The binder covered a surface of an excisionase family DNA-binding protein from Cellulomonadaceae where hydrophobic side chains from a loop and neighbouring strands lie beside several acidic residues. The starting design, a 75-residue minibinder, laid two helices across it.

Target sequence: MEPDDRILLTVVEAARRLGVGRSLMYELLGSGQVESIHIGRLHKVPIDALETFVARTRADSRPSSTGATASTQRRADGTDR

Starting binder sequence: SPPSAEEIEQMERNLPRNRRVGRRSAARILRRRGIDYDADGDNSGVSAAARRYVDRYTDQLMDEIRAIIDAARAA

Modelled complex:
């Protein structure tokens, strides 16, 4: 009821927003592809970091960009890495 | 198990680092909106409204972190 304006999400909330499983979410956090902070044992993800990752992934994951002149985009499918 | 006093002190010791994360997040948000803000530099040439946005965003993030620390103490 108070603030829907939270900046910091849990890892579970972040994974849900990205539509990824927890293992992939932790991999993205550990590699720095999604920026996060630690508060003691808690791991929190700023919403801005998710938006930044999504924008980057759309720009970088171009399918057939090497083989086609049309800027078609291919999503990265590394779900088990 | 609840955090020890040492763990809570470490959380507080990290507040300046976490504040810088908040400023970088606000700066990225502004850049996506076309406002060039330097989280680590001088922004006297940036509009007062943009500077206030960054300060309020950063203060909100710090308030969230403090609430987390306070909840950890109460557990």
């Amino acid at each position: 009821m108070e603030p829907d304006d939270r900046i910091l999400l849990t890892v579970v909330e972040a994974a849900r927003r990205l539509g990824v499983g927890r293992s992939l979410m932790y991999e993205l956090l550990g590699s720095g592809q999604v920026e996060s902070i630690h508060i003691g044992r808690l791991h929190k993800v700023p919403i801005d970091a998710l938006e930044t990752f999504v924008a980057r992934t759309r720009a970088d994951s171009r399918p057939s960009s090497t083989g086609a002149t049309a800027s078609t985009q291919r999503r990265a499918d590394g779900t088990d890495r | 198990s609840p955090p020890s006093a040492e763990e809570i002190e470490q959380m507080e010791r990290n507040l300046p680092r976490n504040r810088r994360v908040g400023r970088r997040s606000a700066a990225r948000i502004l850049r996506r909106r076309g406002i060039d803000y330097d989280a680590d530099g001088d922004n006297s040439g940036v509009s007062a409204a943009a500077r206030r946005y960054v300060d309020r965003y950063t203060d909100q993030l710090m308030d969230e972190i403090r609430a987390i620390i306070d909840a950890a103490r109460a557990a």

All structures and effects on binding described here were predicted by computation, without experimental measurement. Each variant was compared with its parent, the best design up to that point. Substitutions always refer to the binder.

## Variant 1: position 60

Q60Y, in the second helix, was superior to the starting design by the score and became the parent. Like glutamine, tyrosine hydrogen-bonded to the backbone of target Asp5 and lay against Ile7, although its ring may have covered that hydrophobic side chain better. Binder Glu64 also reached target Leu8, while binder Arg32 lost a hydrogen bond to Thr52.

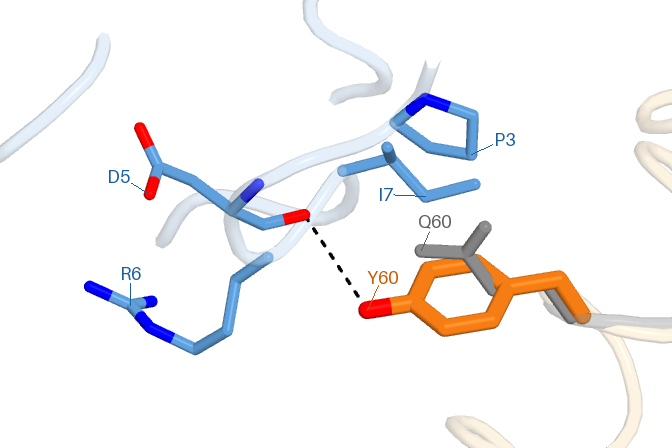
Q60Y near target Asp5 and Ile7, with the old side chain gray, the new one orange and target residues blue. Throughout, dashed lines are the polar contacts of just the one model drawn; the text counts only contacts that most of the models share.

## Variant 2: position 28

R28A, in the first helix, was far inferior by the score. Arginine had formed salt bridges with target Glu35 and Asp48, whereas the alanine variant could not be placed reliably on the target. This long, positive side chain probably anchored the helix between the two carboxylates.

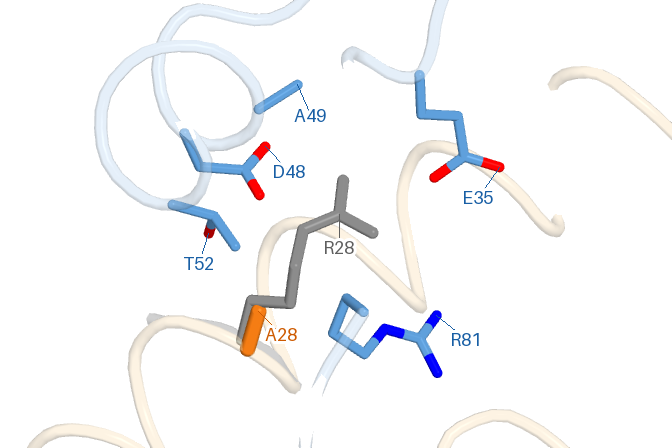
R28A, laid onto the parent's pose, near target Glu35 and Asp48.

## Variant 3: positions 18, 45 and 61

Together, N18Y, G45D and L61F proved superior by the score and were carried forward. In the first helix, Tyr18 kept asparagine's contact with target Ile37 and traded a backbone hydrogen bond to His38 for packing against Ile39. In the second, Phe61 met target Ile7 and Leu8, as leucine had. Loop position 45 had no stable partner before or after. Fuller hydrophobic coverage was a plausible benefit, but no single substitution could be credited.

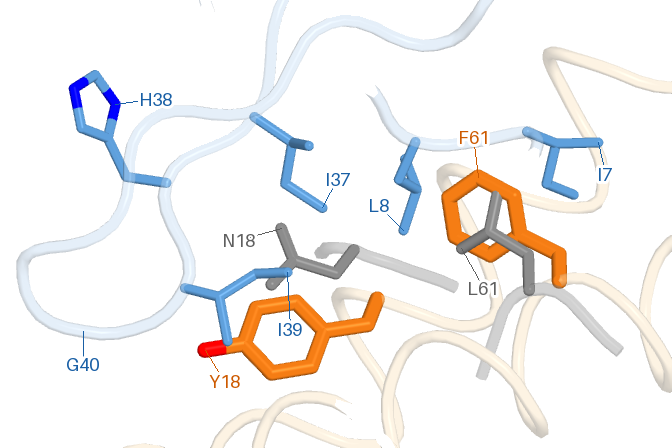
N18Y and L61F near target Ile7, Leu8, Ile37 and Ile39.

## Variant 4: positions 25, 32 and 53

The score rated S25R, R32S and Y53Q, made together, as much inferior. In the first helix, Arg25 replaced serine's hydrogen bond to target Asp48 with a salt bridge, while Ser32 gave up arginine's contacts with Glu51 and Thr52. In the second, Gln53 lost tyrosine's contact with target Met1, and binder Tyr57 left Ile7. The new charge pair evidently did not rescue the combination.

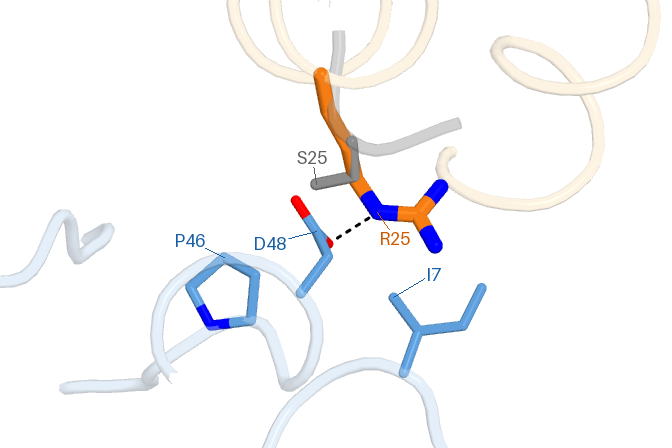
S25R near target Pro46 and Asp48.

## Variant 5: positions 28 and 57

Pairing R28Y with Y57F gave a markedly inferior score. The parent's Arg28 had bridged target Glu35 and Asp48, and Tyr57, in the second helix, had rested on Ile7. No dependable pose emerged for the variant. Losing the positive charge was a likely cause, given R28A, though removing the Tyr57 hydroxyl may have contributed.

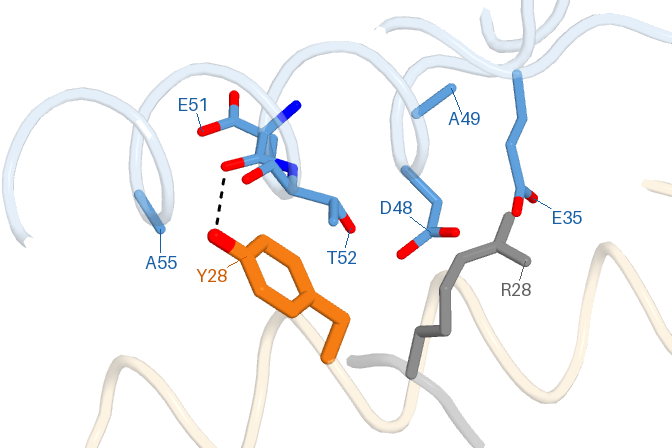
R28Y near target Glu35 and Asp48.

## Variant 6: position 55

D55R, in the second helix, was about level with the parent by the score and was not kept. Neither side chain touched the target consistently, which may explain why reversing the charge mattered so little.

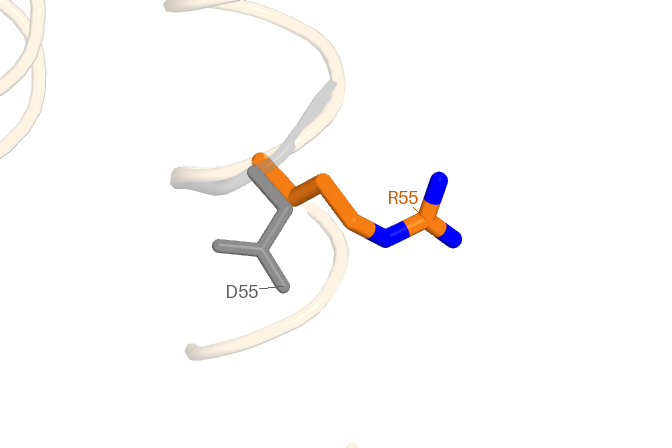
D55R, with no target residue close enough to be drawn.

## Variant 7: positions 25 and 32

A variant carrying S25Y and R32K was inferior by a wide margin in the score. Tyr25 lay against target Glu35 and Pro46, abandoning serine's hydrogen bond to Asp48. Lys32 paired with Asp48 instead of Glu51 and hydrogen-bonded to Thr52. As in variant 4, a bulky residue at position 25 may have fitted poorly, but the two effects were not separated.

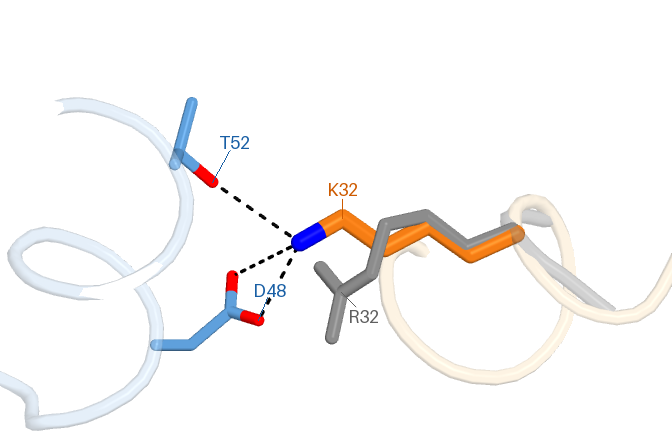
R32K near target Asp48 and Thr52, with the parent laid onto the new pose.

## Variant 8: positions 7, 18 and 32

E7K, Y18F and R32Q, all in the first helix, were jointly far inferior by the score. Lys7 lost glutamate's salt bridge to target Arg41, which a positive side chain would tend to repel. Phe18 retained target Ile39 but not Ile37, and Gln32 only grazed Thr52, with no bridge to Glu51. Any of these losses could have contributed.

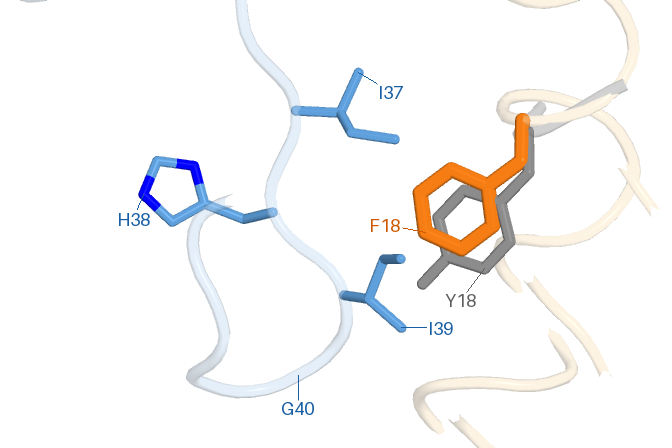
Y18F near target Ile37 and Ile39.

## Variant 9: position 57

By the score, Y57I was greatly inferior. Isoleucine touched target Met1 instead of Ile7, and binder Ile68 lost its contacts with Leu8 and Lys44. The shorter, branched side chain apparently could not replace the ring in seating the second helix.

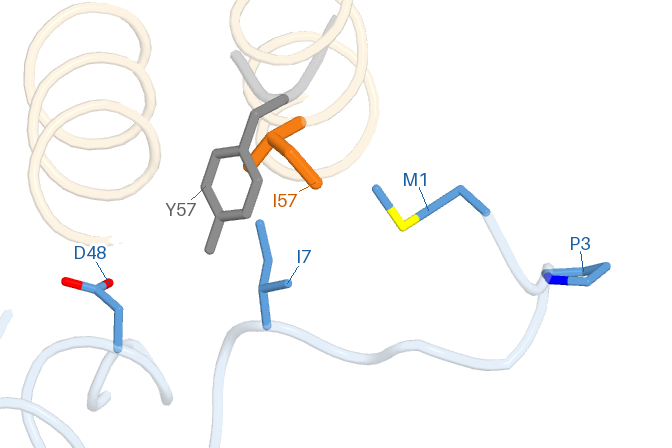
Y57I near target Met1 and Ile7.

## Variant 10: positions 18 and 65

Y18N with I65V was superior by the score and became the parent. The restored Asn18 left target Ile39, kept Ile37 and recovered its hydrogen bond to the His38 backbone. Val65, in the second helix, kept Ile39 but no longer reached Leu8. Binder Val21 and Arg24 gained contacts with target Glu35, and Arg28 with Ala49, suggesting that the smaller residues let the first helix settle better. Tyr18 was thus dispensable, at least alongside Val65.

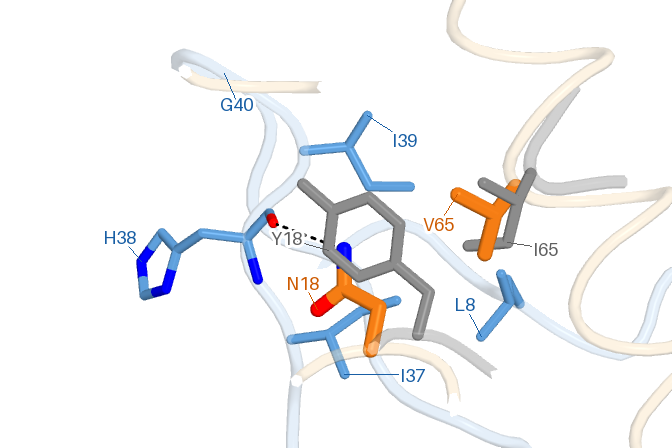
Y18N and I65V near target Leu8, Ile37, His38 and Ile39.

## Variant 11: positions 28 and 64

Combining R28Y and E64W left the design far inferior by the score. The pose shifted, and Tyr28 hydrogen-bonded to target Glu51 in place of arginine's bridges to Glu35 and Asp48. In the second helix, Trp64 packed against target Glu2, Pro3, Leu8 and Ile39 but lost glutamate's hydrogen bonds to the Ile7 and Leu8 backbone. The added packing seemingly could not replace these polar anchors.

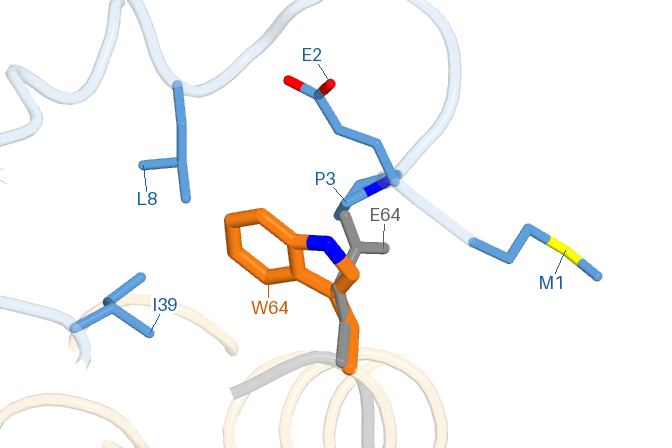
E64W near target Pro3, Leu8 and Ile39, with the parent laid onto the new pose.

## Variant 12: position 61

F61Y produced a much inferior score. In this parent, phenylalanine touched target Ile7, Leu8, Ile37 and Pro46; tyrosine retained only Ile7 and Leu8. Binder Val21 and Arg24 also lost target Glu35. The hydroxyl was probably hard to accommodate in so nonpolar a site.

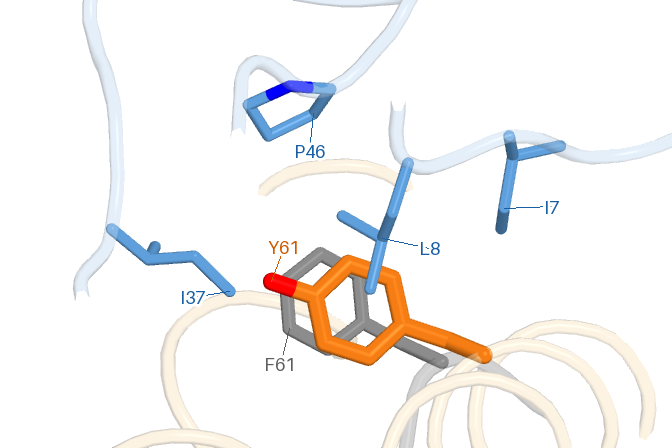
F61Y among target Ile7, Leu8, Ile37 and Pro46.

## Variant 13: position 60

The Y60P variant was substantially inferior by the score. Proline still touched target Ile7 but could not supply tyrosine's hydrogen bond to the Asp5 backbone. Lacking an amide hydrogen, it may also have distorted the second helix.

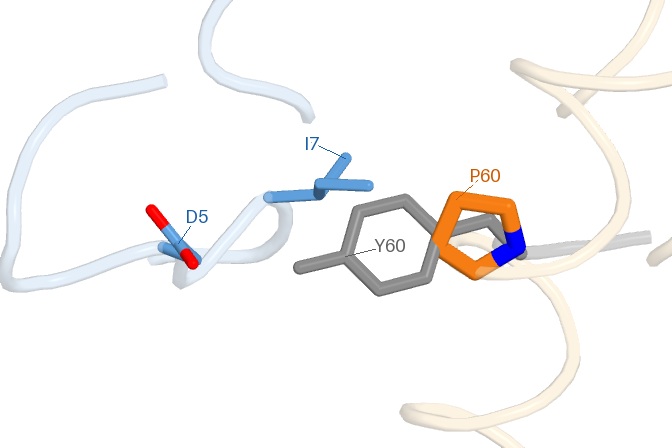
Y60P near target Asp5 and Ile7.

## Variant 14: position 32

With R32L the score was essentially unchanged, and the parent was retained. Leucine packed against target Glu51, with which arginine had formed a salt bridge. That bridge therefore appeared dispensable, hinting that accompanying substitutions mattered in variants 4, 7 and 8, although those placed different residues here.

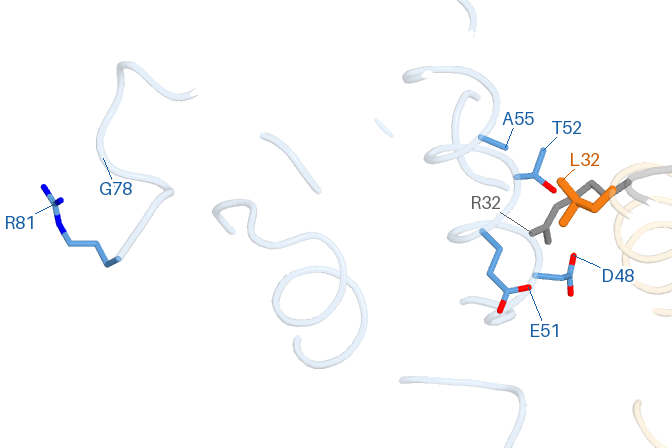
R32L near target Glu51 and Thr52.

## Variant 15: positions 24, 28 and 65

The combination of R24L, R28Y and V65N was heavily inferior by the score. It removed both first-helix arginines that paired with target Glu35 and put a polar amide where valine had met Ile39. The resulting pose was too uncertain to interpret, as in two earlier variants lacking Arg28.

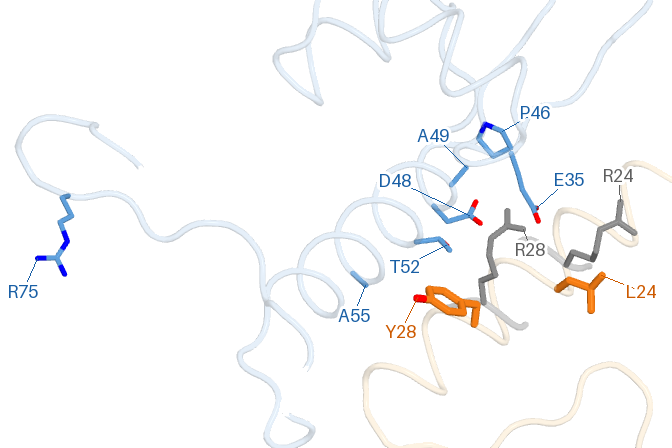
R24L and R28Y near target Glu35 and Asp48.

## Variant 16: positions 61 and 68

F61H with I68M was inferior by the score. His61 kept target Leu8 but lost Ile7, Ile37 and Pro46. Further along the second helix, Met68 preserved isoleucine's contacts with target Leu8, Ile39 and Lys44 and added Leu42. Given F61Y, the more polar ring was the likelier cause, though neither substitution was tested alone.

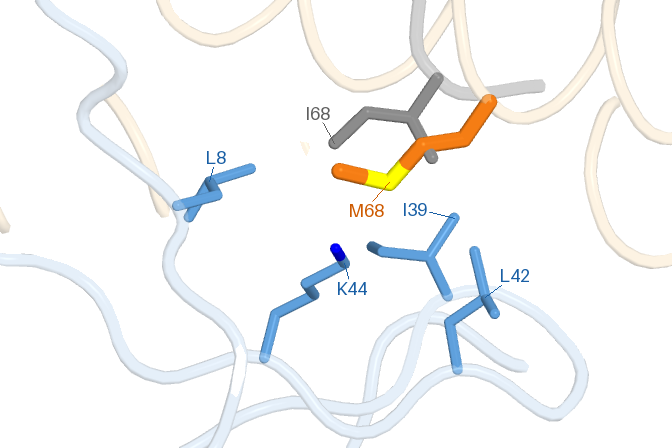
I68M near target Leu8, Ile39, Leu42 and Lys44.

## What the predictions favored

Variant 10 was the best design overall, far superior to the start by the score and with a confidently predicted interface. It carried G45D, Q60Y, L61F and I65V.

Final binder sequence: SPPSAEEIEQMERNLPRNRRVGRRSAARILRRRGIDYDADGDNSDVSAAARRYVDRYTDYFMDEVRAIIDAARAA

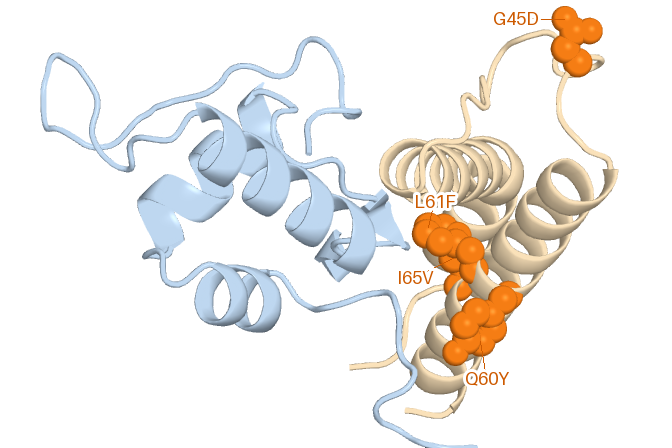
The final complex, with the target pale blue, the binder pale orange and side chains that differ from the start as orange spheres.

On the first helix, the predictions favored arginine at position 28, spanning target Glu35 and Asp48; every variant without it was far inferior. The best design supported it with Arg24 against target Glu35, a small polar Ser25 against Asp48, Asn18 against the His38 backbone and Glu7 against Arg41, although none of these was tested alone. Binder position 32 tolerated leucine, and position 55 a reversed charge.

On the second helix, they favored tyrosines at positions 57 and 60 over target Ile7, and a nonpolar ring at 61 among Ile7, Leu8, Ile37 and Pro46. Binder Glu64 supplied hydrogen bonds to the target backbone, while aliphatic residues at 65 and 68 covered Ile39. The predictions argued against removing Arg28, placing a polar ring at 61, isoleucine at 57 or proline at 60, and, less certainly, against bulk at 25 or 64 and a positive charge at 7.